User: Which surface of the target does this binder cover? The target is methylated-DNA-protein-cysteine methyltransferase from Geomicrobium, and the binder is a 70-residue minibinder.

Target sequence: MSNFYEEVYALTKQIPPGSVATYGLIARWLGNPRGARAVGWALQRTPHGARIPAHRVVRRDGTLAADHVFGGSDIQKELLENEGVPFTGNDRIDMNKAVWSGPVTDRFDA

Starting binder: PSEYFRAMTPEQQRLFDEHYRALMRLLEDFSPGERQTVAEIYARVFHRQTGVDEETFLRAVAAQAAEDAQ

Structure prediction before any mutation:
Amino acid sequence: MSNFYEEVYALTKQIPPGSVATYGLIARWLGNPRGARAVGWALQRTPHGARIPAHRVVRRDGTLAADHVFGGSDIQKELLENEGVPFTGNDRIDMNKAVWSGPVTDRFDA
Amino acid sequence: PSEYFRAMTPEQQRLFDEHYRALMRLLEDFSPGERQTVAEIYARVFHRQTGVDEETFLRAVAAQAAEDAQ
């Protein structure tokens, strides 16, 4: 459990500004494709001051969660727009353009 | 409380407190160079919700943050 949370945080930190990931994508990338709900739980419990950009993790359909972590979905939308995340005309993220390609696997560390 | 906070209605003051708490927590996750931009985002959203001037919000935030730092 604690290793999974730490992995979620480390992966979330890699999401660049202007991109998003979904809860399910993070779960899949960590080898737990059924763990989207657990990813959500972990991101609700981010360590204080850890600089984890939880606002870049969104729903699969591009809608923003109606949670109040940031003071509402309007704040999350503005944060993402300021970073260059494209939205459609209905407060939905353009997921065809915005989704992060994921972490570098088998990095050049030889 | 600052004169900027006291210029708000009680309902606006309650909402300000909620936004202030969320903002202060979120700023720990952004670099110093990004913090003004994040605060301005909150000011813009608060203005949209309440009609309170963005400058009034930002000054109330600055005053509250200075008080909390003591």

Model: It covers the target's loop around His48 and Arg51, nearby His55, a second loop at Phe70, and the helix from Asp74 to Asn82. The binder's second helix lies against the loops, and its third follows the target helix. All structures and binding outcomes here are computed predictions, not measurements. Each trial is compared with the reference, the best design up to that point.

User: Which way do the binder swaps arginine 14 to glutamate, alanine 22 to serine, serine 31 to proline and threonine 56 to isoleucine move binding?

Model: Downward, in the prediction. Ala22 packs against target Phe70, whereas serine hydrogen-bonds to the target's Gly71 backbone, and binder Leu26 loses target Leu79. Position 31 only grazes the target, and the other two make no steady contact. Lost nonpolar packing may matter, but no swap is isolated.

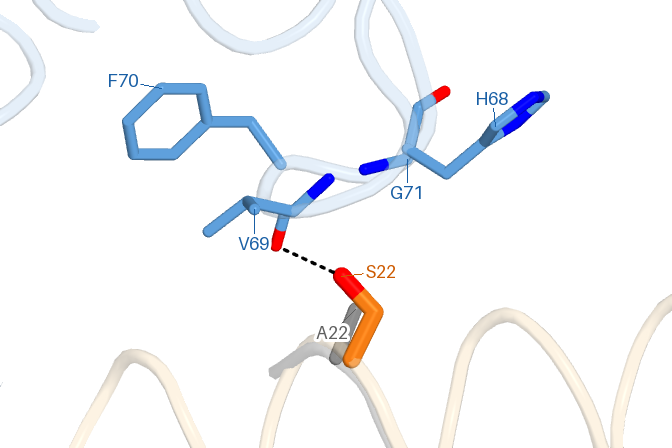
Alanine 22 to serine near target Phe70 and Gly71, with the old side chain gray, the new one orange and target residues blue. Throughout, dashed lines are the polar contacts of just the one model drawn; the discussion ignores those that don't recur across predictions.

User: What's the verdict on glutamate 28 to leucine, aspartate 29 to serine, phenylalanine 30 to leucine and valine 45 to alanine?

Model: Very unfavourable, with much weaker predicted binding and no reliable placement. In the reference, Glu28 and Asp29 hydrogen-bond to the target's His48 and Arg51 backbone respectively, while Phe30 covers its His55 and Val45 its Asp74 and Ile75. Shedding acids and bulk together may remove too much.

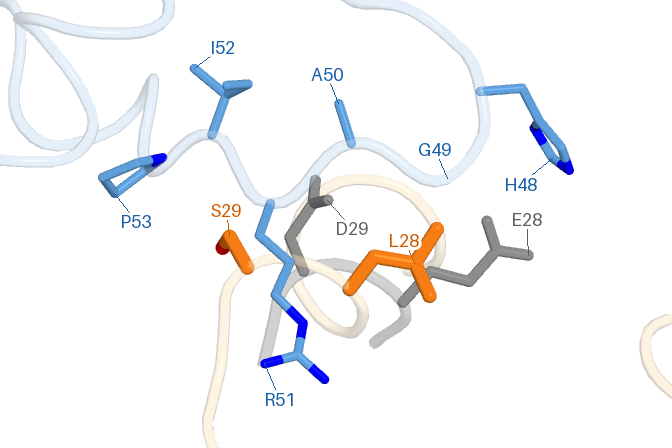
Aspartate 29 to serine and glutamate 28 to leucine beside target His48 through Pro53.

User: Tell me if glutamate 28 to asparagine with arginine 44 to glutamate compromises binding.

Model: Yes, severely in the model, which finds no convincing arrangement. Arg44 forms a salt bridge with target Glu78, so glutamate there would pair like charges. The shorter Asn28 might also miss target His48.

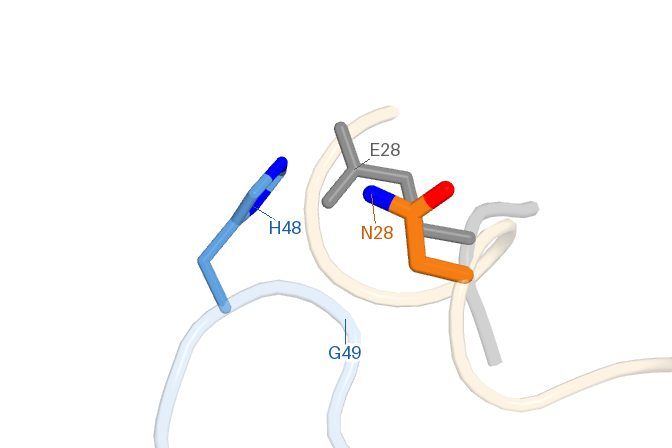
Glutamate 28 to asparagine near target His48 and Gly49.

User: Describe the binding consequence of histidine 19 to phenylalanine.

Model: Improvement, as predicted. His19 skims target Gly71; phenylalanine also brushes target Ile75, and binder Gln49 gains a hydrogen bond to target Asp74. A nonpolar ring may suit this edge, though such light contacts explain little. This becomes the reference.

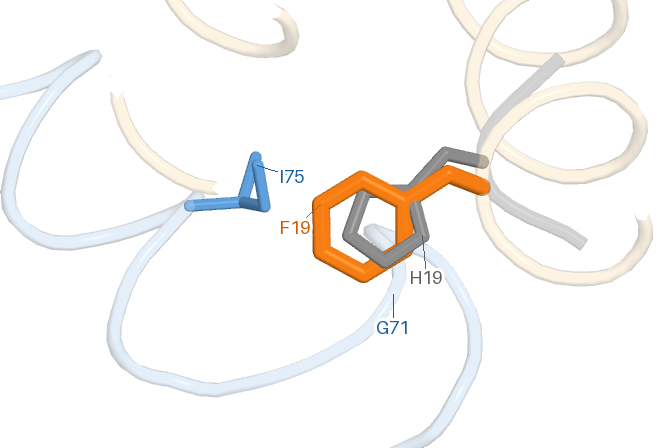
Histidine 19 to phenylalanine near target Gly71 and Ile75.

User: True or false: aspartate 17 to leucine with tyrosine 42 to phenylalanine changes binding very little.

Model: True, by prediction. Position 17 has no steady target contact. Phe42 gives up tyrosine's packing and backbone hydrogen bond at target Phe70 but still meets target Ile75, suggesting the hydroxyl is dispensable. Neither swap is kept.

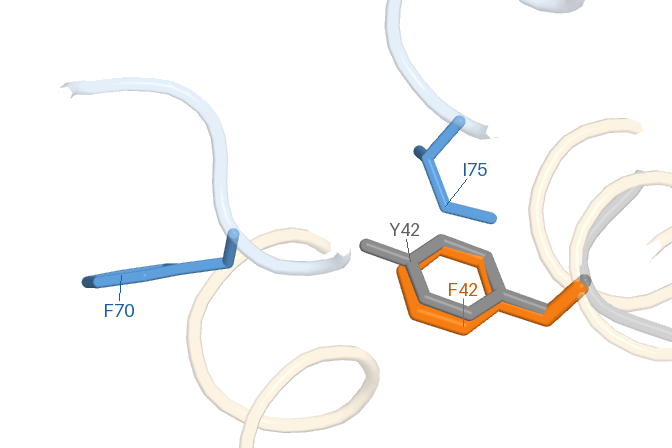
Tyrosine 42 to phenylalanine beside target Phe70 and Ile75.

User: Should serine 31 to glutamate bind worse than the reference?

Model: No, it should bind about the same. Serine hardly reaches target Arg51, while glutamate forms a salt bridge with it. Competition from water may cancel the benefit. The reference stands.

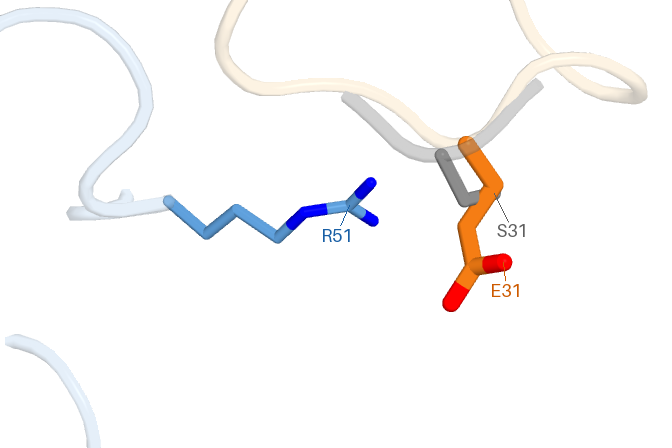
Serine 31 to glutamate beside target Arg51.

User: In what direction, if any, do tyrosine 42 to histidine and valine 45 to methionine move binding?

Model: Sharply downward in the prediction, with no dependable complex. Both original residues pack against target Ile75. Histidine is more polar and methionine longer, so either could spoil that fit.

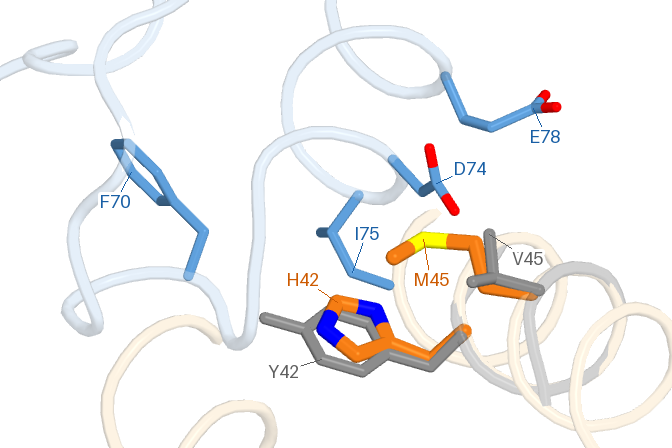
Valine 45 to methionine and tyrosine 42 to histidine, overlaid on the earlier design's pose, with target Phe70, Asp74, Ile75 and Glu78.

User: What's the verdict on glutamate 3 to arginine, serine 31 to glutamate, arginine 35 to histidine and phenylalanine 57 to tyrosine?

Model: Favourable: predicted binding improves, and all four enter the reference. Glu31 again pairs with target Arg51, and binder Glu28 gains a backbone hydrogen bond to that residue. The other swaps make no steady target contact, and Glu31 alone is neutral, so the source of the gain is unclear.

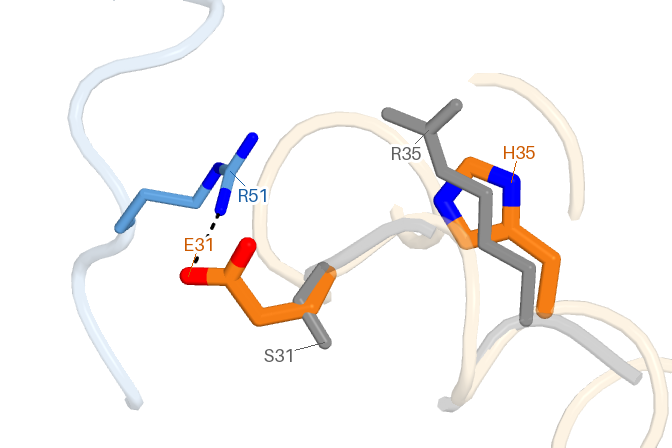
Serine 31 to glutamate and arginine 35 to histidine, shown with target Arg51.

User: Tell me if isoleucine 41 to asparagine compromises binding.

Model: Yes, predicted binding falls steeply, and the binder has no trustworthy position. Ile41 nestles against target Glu78, Leu79 and Asn82. A small polar amide probably cannot replace that hydrophobic packing.

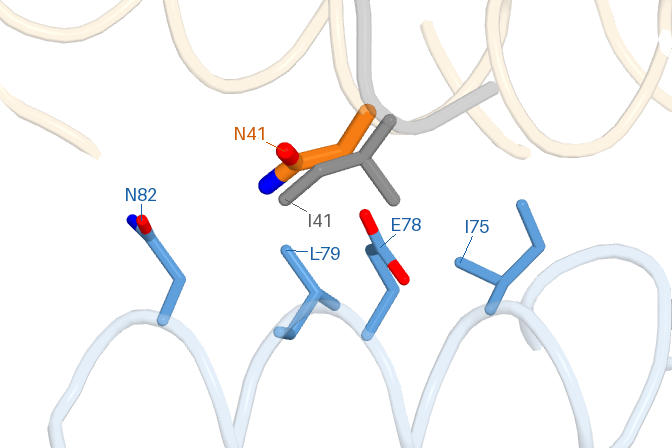
Isoleucine 41 to asparagine among target Ile75, Glu78, Leu79 and Asn82.

User: A verdict on phenylalanine 30 to methionine, valine 38 to isoleucine, isoleucine 41 to leucine and arginine 48 to leucine?

Model: Decline, and a large one in the model, leaving the placement uncertain. Three swaps reshape side chains that meet target His55 or Leu79, and the fourth removes a salt bridge partner for target Glu78. Hydrophobicity alone seems insufficient, though no single swap can be blamed.

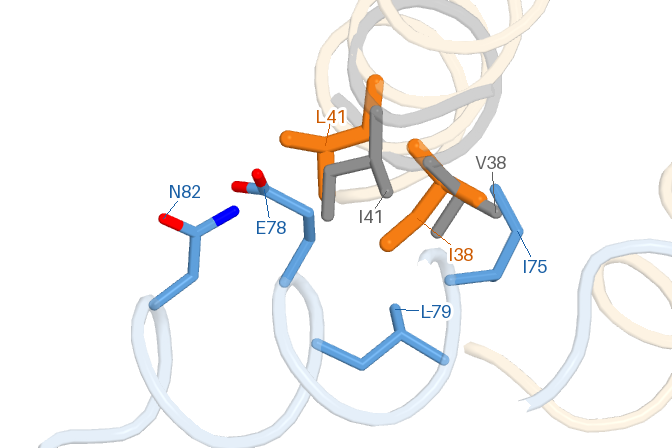
Isoleucine 41 to leucine and valine 38 to isoleucine near target Ile75, Glu78, Leu79 and Asn82.

User: True or false: arginine 25 to glutamine changes binding very little.

Model: False; predicted binding deteriorates. In the reference, Arg25 hydrogen-bonds to both side chain and backbone of target Thr46 and rests on target His48. Glutamine bonds to His48 instead, and binder Glu28 loses its own bond there. Arginine's reach probably matters.

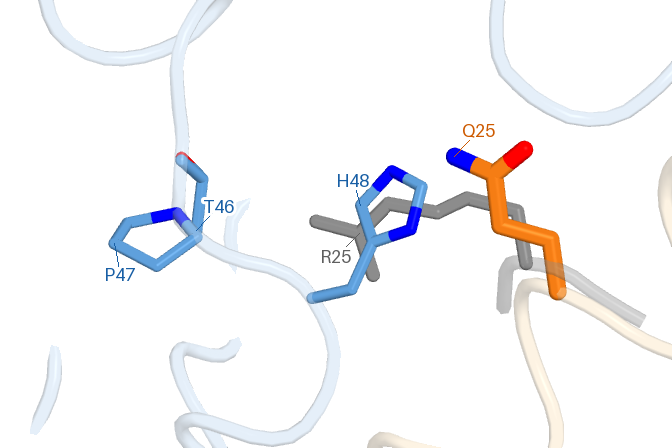
Arginine 25 to glutamine beside target Thr46, Pro47 and His48.

User: Should tyrosine 42 to phenylalanine with glutamine 49 to lysine bind worse than the reference?

Model: No, it should bind better, and both are carried forward. Lys49 replaces a hydrogen bond to target Asp74 with a salt bridge and packing. Phe42 trades target Phe70 for Gly71 while keeping Ile75, and binder Arg25 now meets Phe70. The earlier trial containing Phe42 is neutral, so lysine is the likelier contributor.

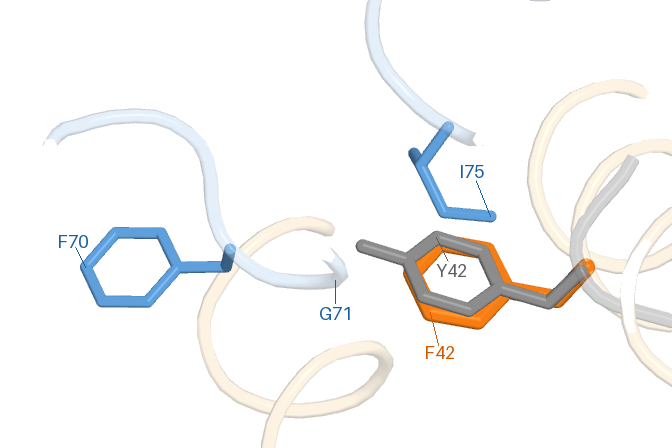
Tyrosine 42 to phenylalanine near target Phe70, Gly71 and Ile75.

User: Which way do phenylalanine 19 to tyrosine and arginine 48 to glutamine move binding?

Model: Neither way; predicted binding stays about level, so the reference remains. Either ring at 19 only grazes the target. Gln48 loses the salt bridge to target Glu78, perhaps tolerably because binder Arg44 also pairs with that acid.

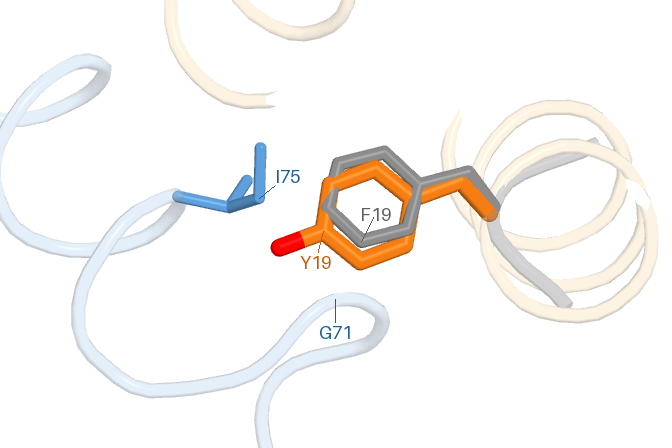
Phenylalanine 19 to tyrosine near target Gly71 and Ile75.

User: What's the verdict on lysine 49 to alanine?

Model: Very unfavourable, with far weaker predicted binding. Alanine loses both the salt bridge and the packing at target Asp74, and binder Arg25 leaves target Phe70. This single swap supports a major role for the long, positive lysine.

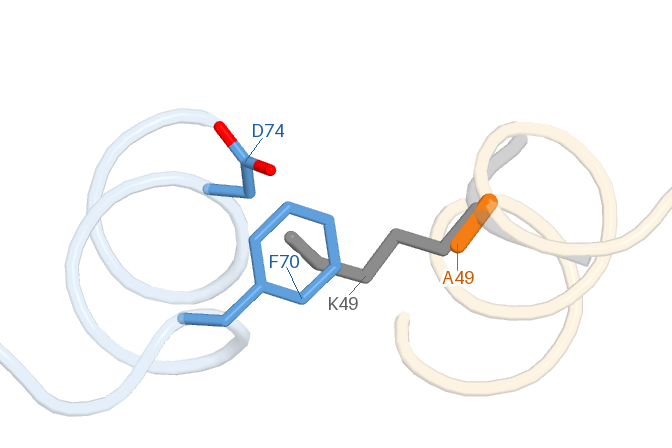
Lysine 49 to alanine, shown with target Phe70 and Asp74.

User: Tell me if arginine 25 to serine, glutamate 28 to tryptophan, isoleucine 41 to glutamine and phenylalanine 42 to tyrosine compromise binding.

Model: Yes, heavily, and the prediction offers no credible docking. The first two remove side chains that hydrogen-bond to target Thr46 and His48, and the third puts an amide by target Leu79. Tyr42, present in earlier references, is the least suspect.

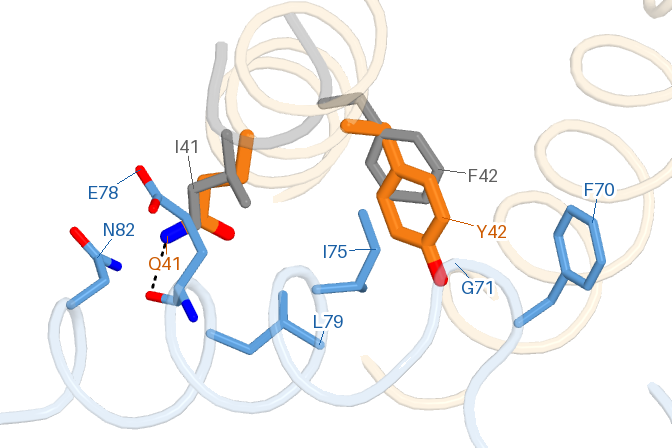
Isoleucine 41 to glutamine and phenylalanine 42 to tyrosine, with target Phe70, Gly71, Ile75, Glu78, Leu79 and Asn82.

User: Describe the binding consequence of arginine 25 to histidine.

Model: Decline, predicted to be large. Histidine still packs against target His48 and Phe70 but, like glutamine, makes no bonds to target Thr46. Binder Leu26 also loses target Phe70. New hydrogen bonds from binder Asp29 to the loop backbone apparently cannot compensate.

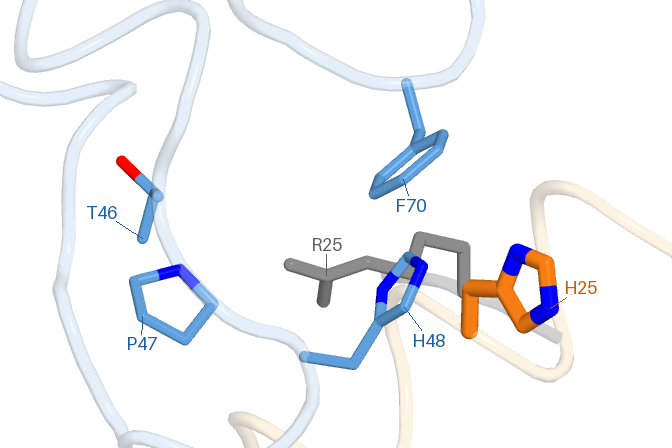
Arginine 25 to histidine near target Thr46, Pro47, His48 and Phe70.

User: True or false: phenylalanine 42 to valine changes binding very little.

Model: False; modelled binding weakens. Valine keeps target Ile75 but loses Gly71. Although binder Phe19 and Leu26 gain packing, a large ring seems to fill this space better.

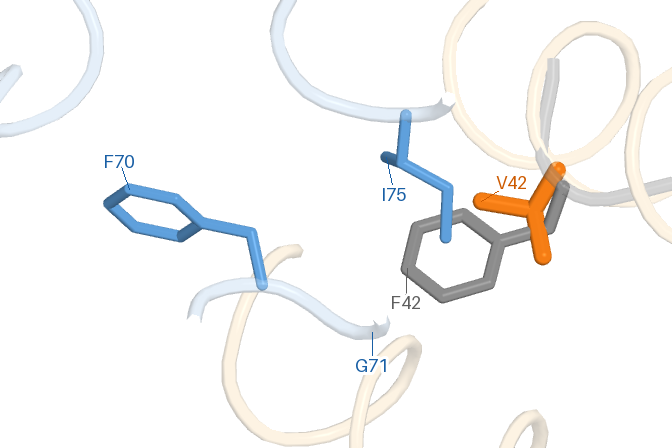
Phenylalanine 42 to valine beside target Phe70, Gly71 and Ile75.

User: Should isoleucine 41 to leucine with lysine 49 to histidine bind worse than the reference?

Model: Yes, it is expected to. Leu41 keeps target Glu78 and Leu79 but loses Asn82, and binder Val38 slips off target Leu79. His49 offers target Asp74 a hydrogen bond in place of the salt bridge. Either swap could be responsible.

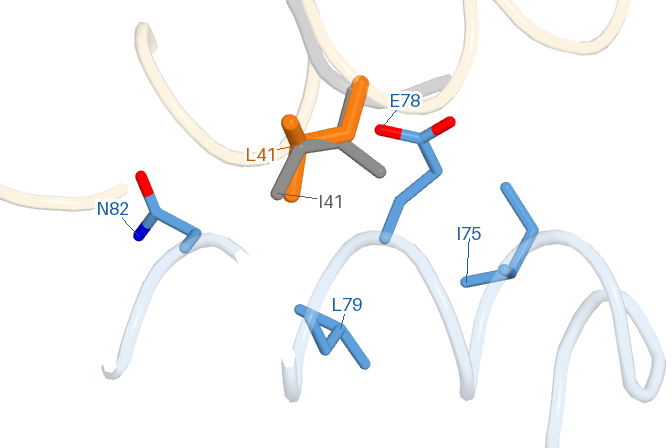
Isoleucine 41 to leucine among target Ile75, Glu78, Leu79 and Asn82.

User: In what direction, if any, does isoleucine 41 to valine move binding?

Model: Downward, in the prediction. Valine keeps target Glu78 and Leu79 and adds Ile75 but, like leucine, misses Asn82. Isoleucine's length and branching together probably give the closer fit.

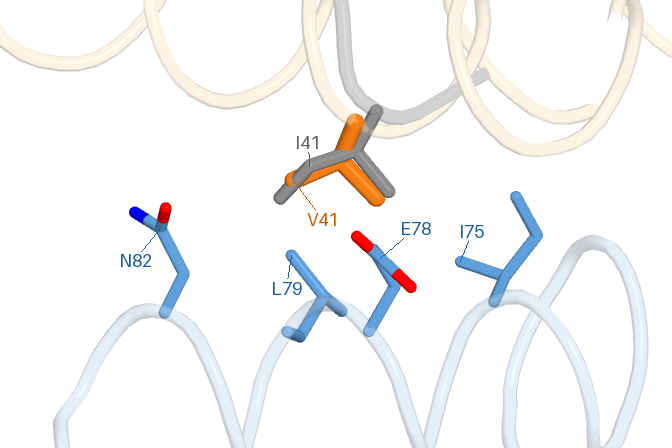
Isoleucine 41 to valine among target Ile75, Glu78, Leu79 and Asn82.

User: Which design is best overall, and what does this target want?

Model: The best is the reference formed when Phe42 and Lys49 join Arg3, Phe19, Glu31, His35 and Tyr57. Its interface is confidently modelled, and its predicted binding is far better than the starting binder's.

Final binder: PSRYFRAMTPEQQRLFDEFYRALMRLLEDFEPGEHQTVAEIFARVFHRKTGVDEETYLRAVAAQAAEDAQ

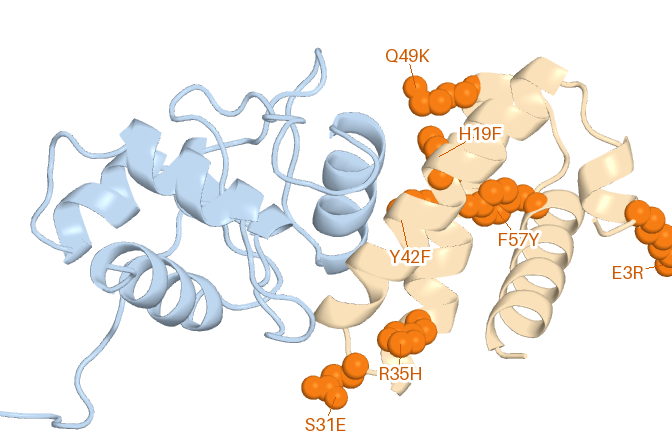
The whole final complex, with the target pale blue, the binder pale orange and side chains that differ from the start as orange spheres.

The predictions favor a nonpolar centre: binder Ile41 against target Leu79 and Asn82, an aromatic ring at binder 42 over target Ile75, and probably another at 19 nearby. At the edges they favor long, positive side chains, with binder Arg25 reaching target Thr46 and binder Lys49 pairing with target Asp74.

Binder Ala22, Glu28, Asp29, Phe30, Val38, Arg44 and Val45 also look worth keeping, though they are only tested in combinations. The salt bridges from binder Glu31 and Arg48 appear less important. The predictions argue against polar or reshaped side chains at binder 41, shorter ones at 25 or 49, a small one at 42 and, more tentatively, an acid facing target Glu78.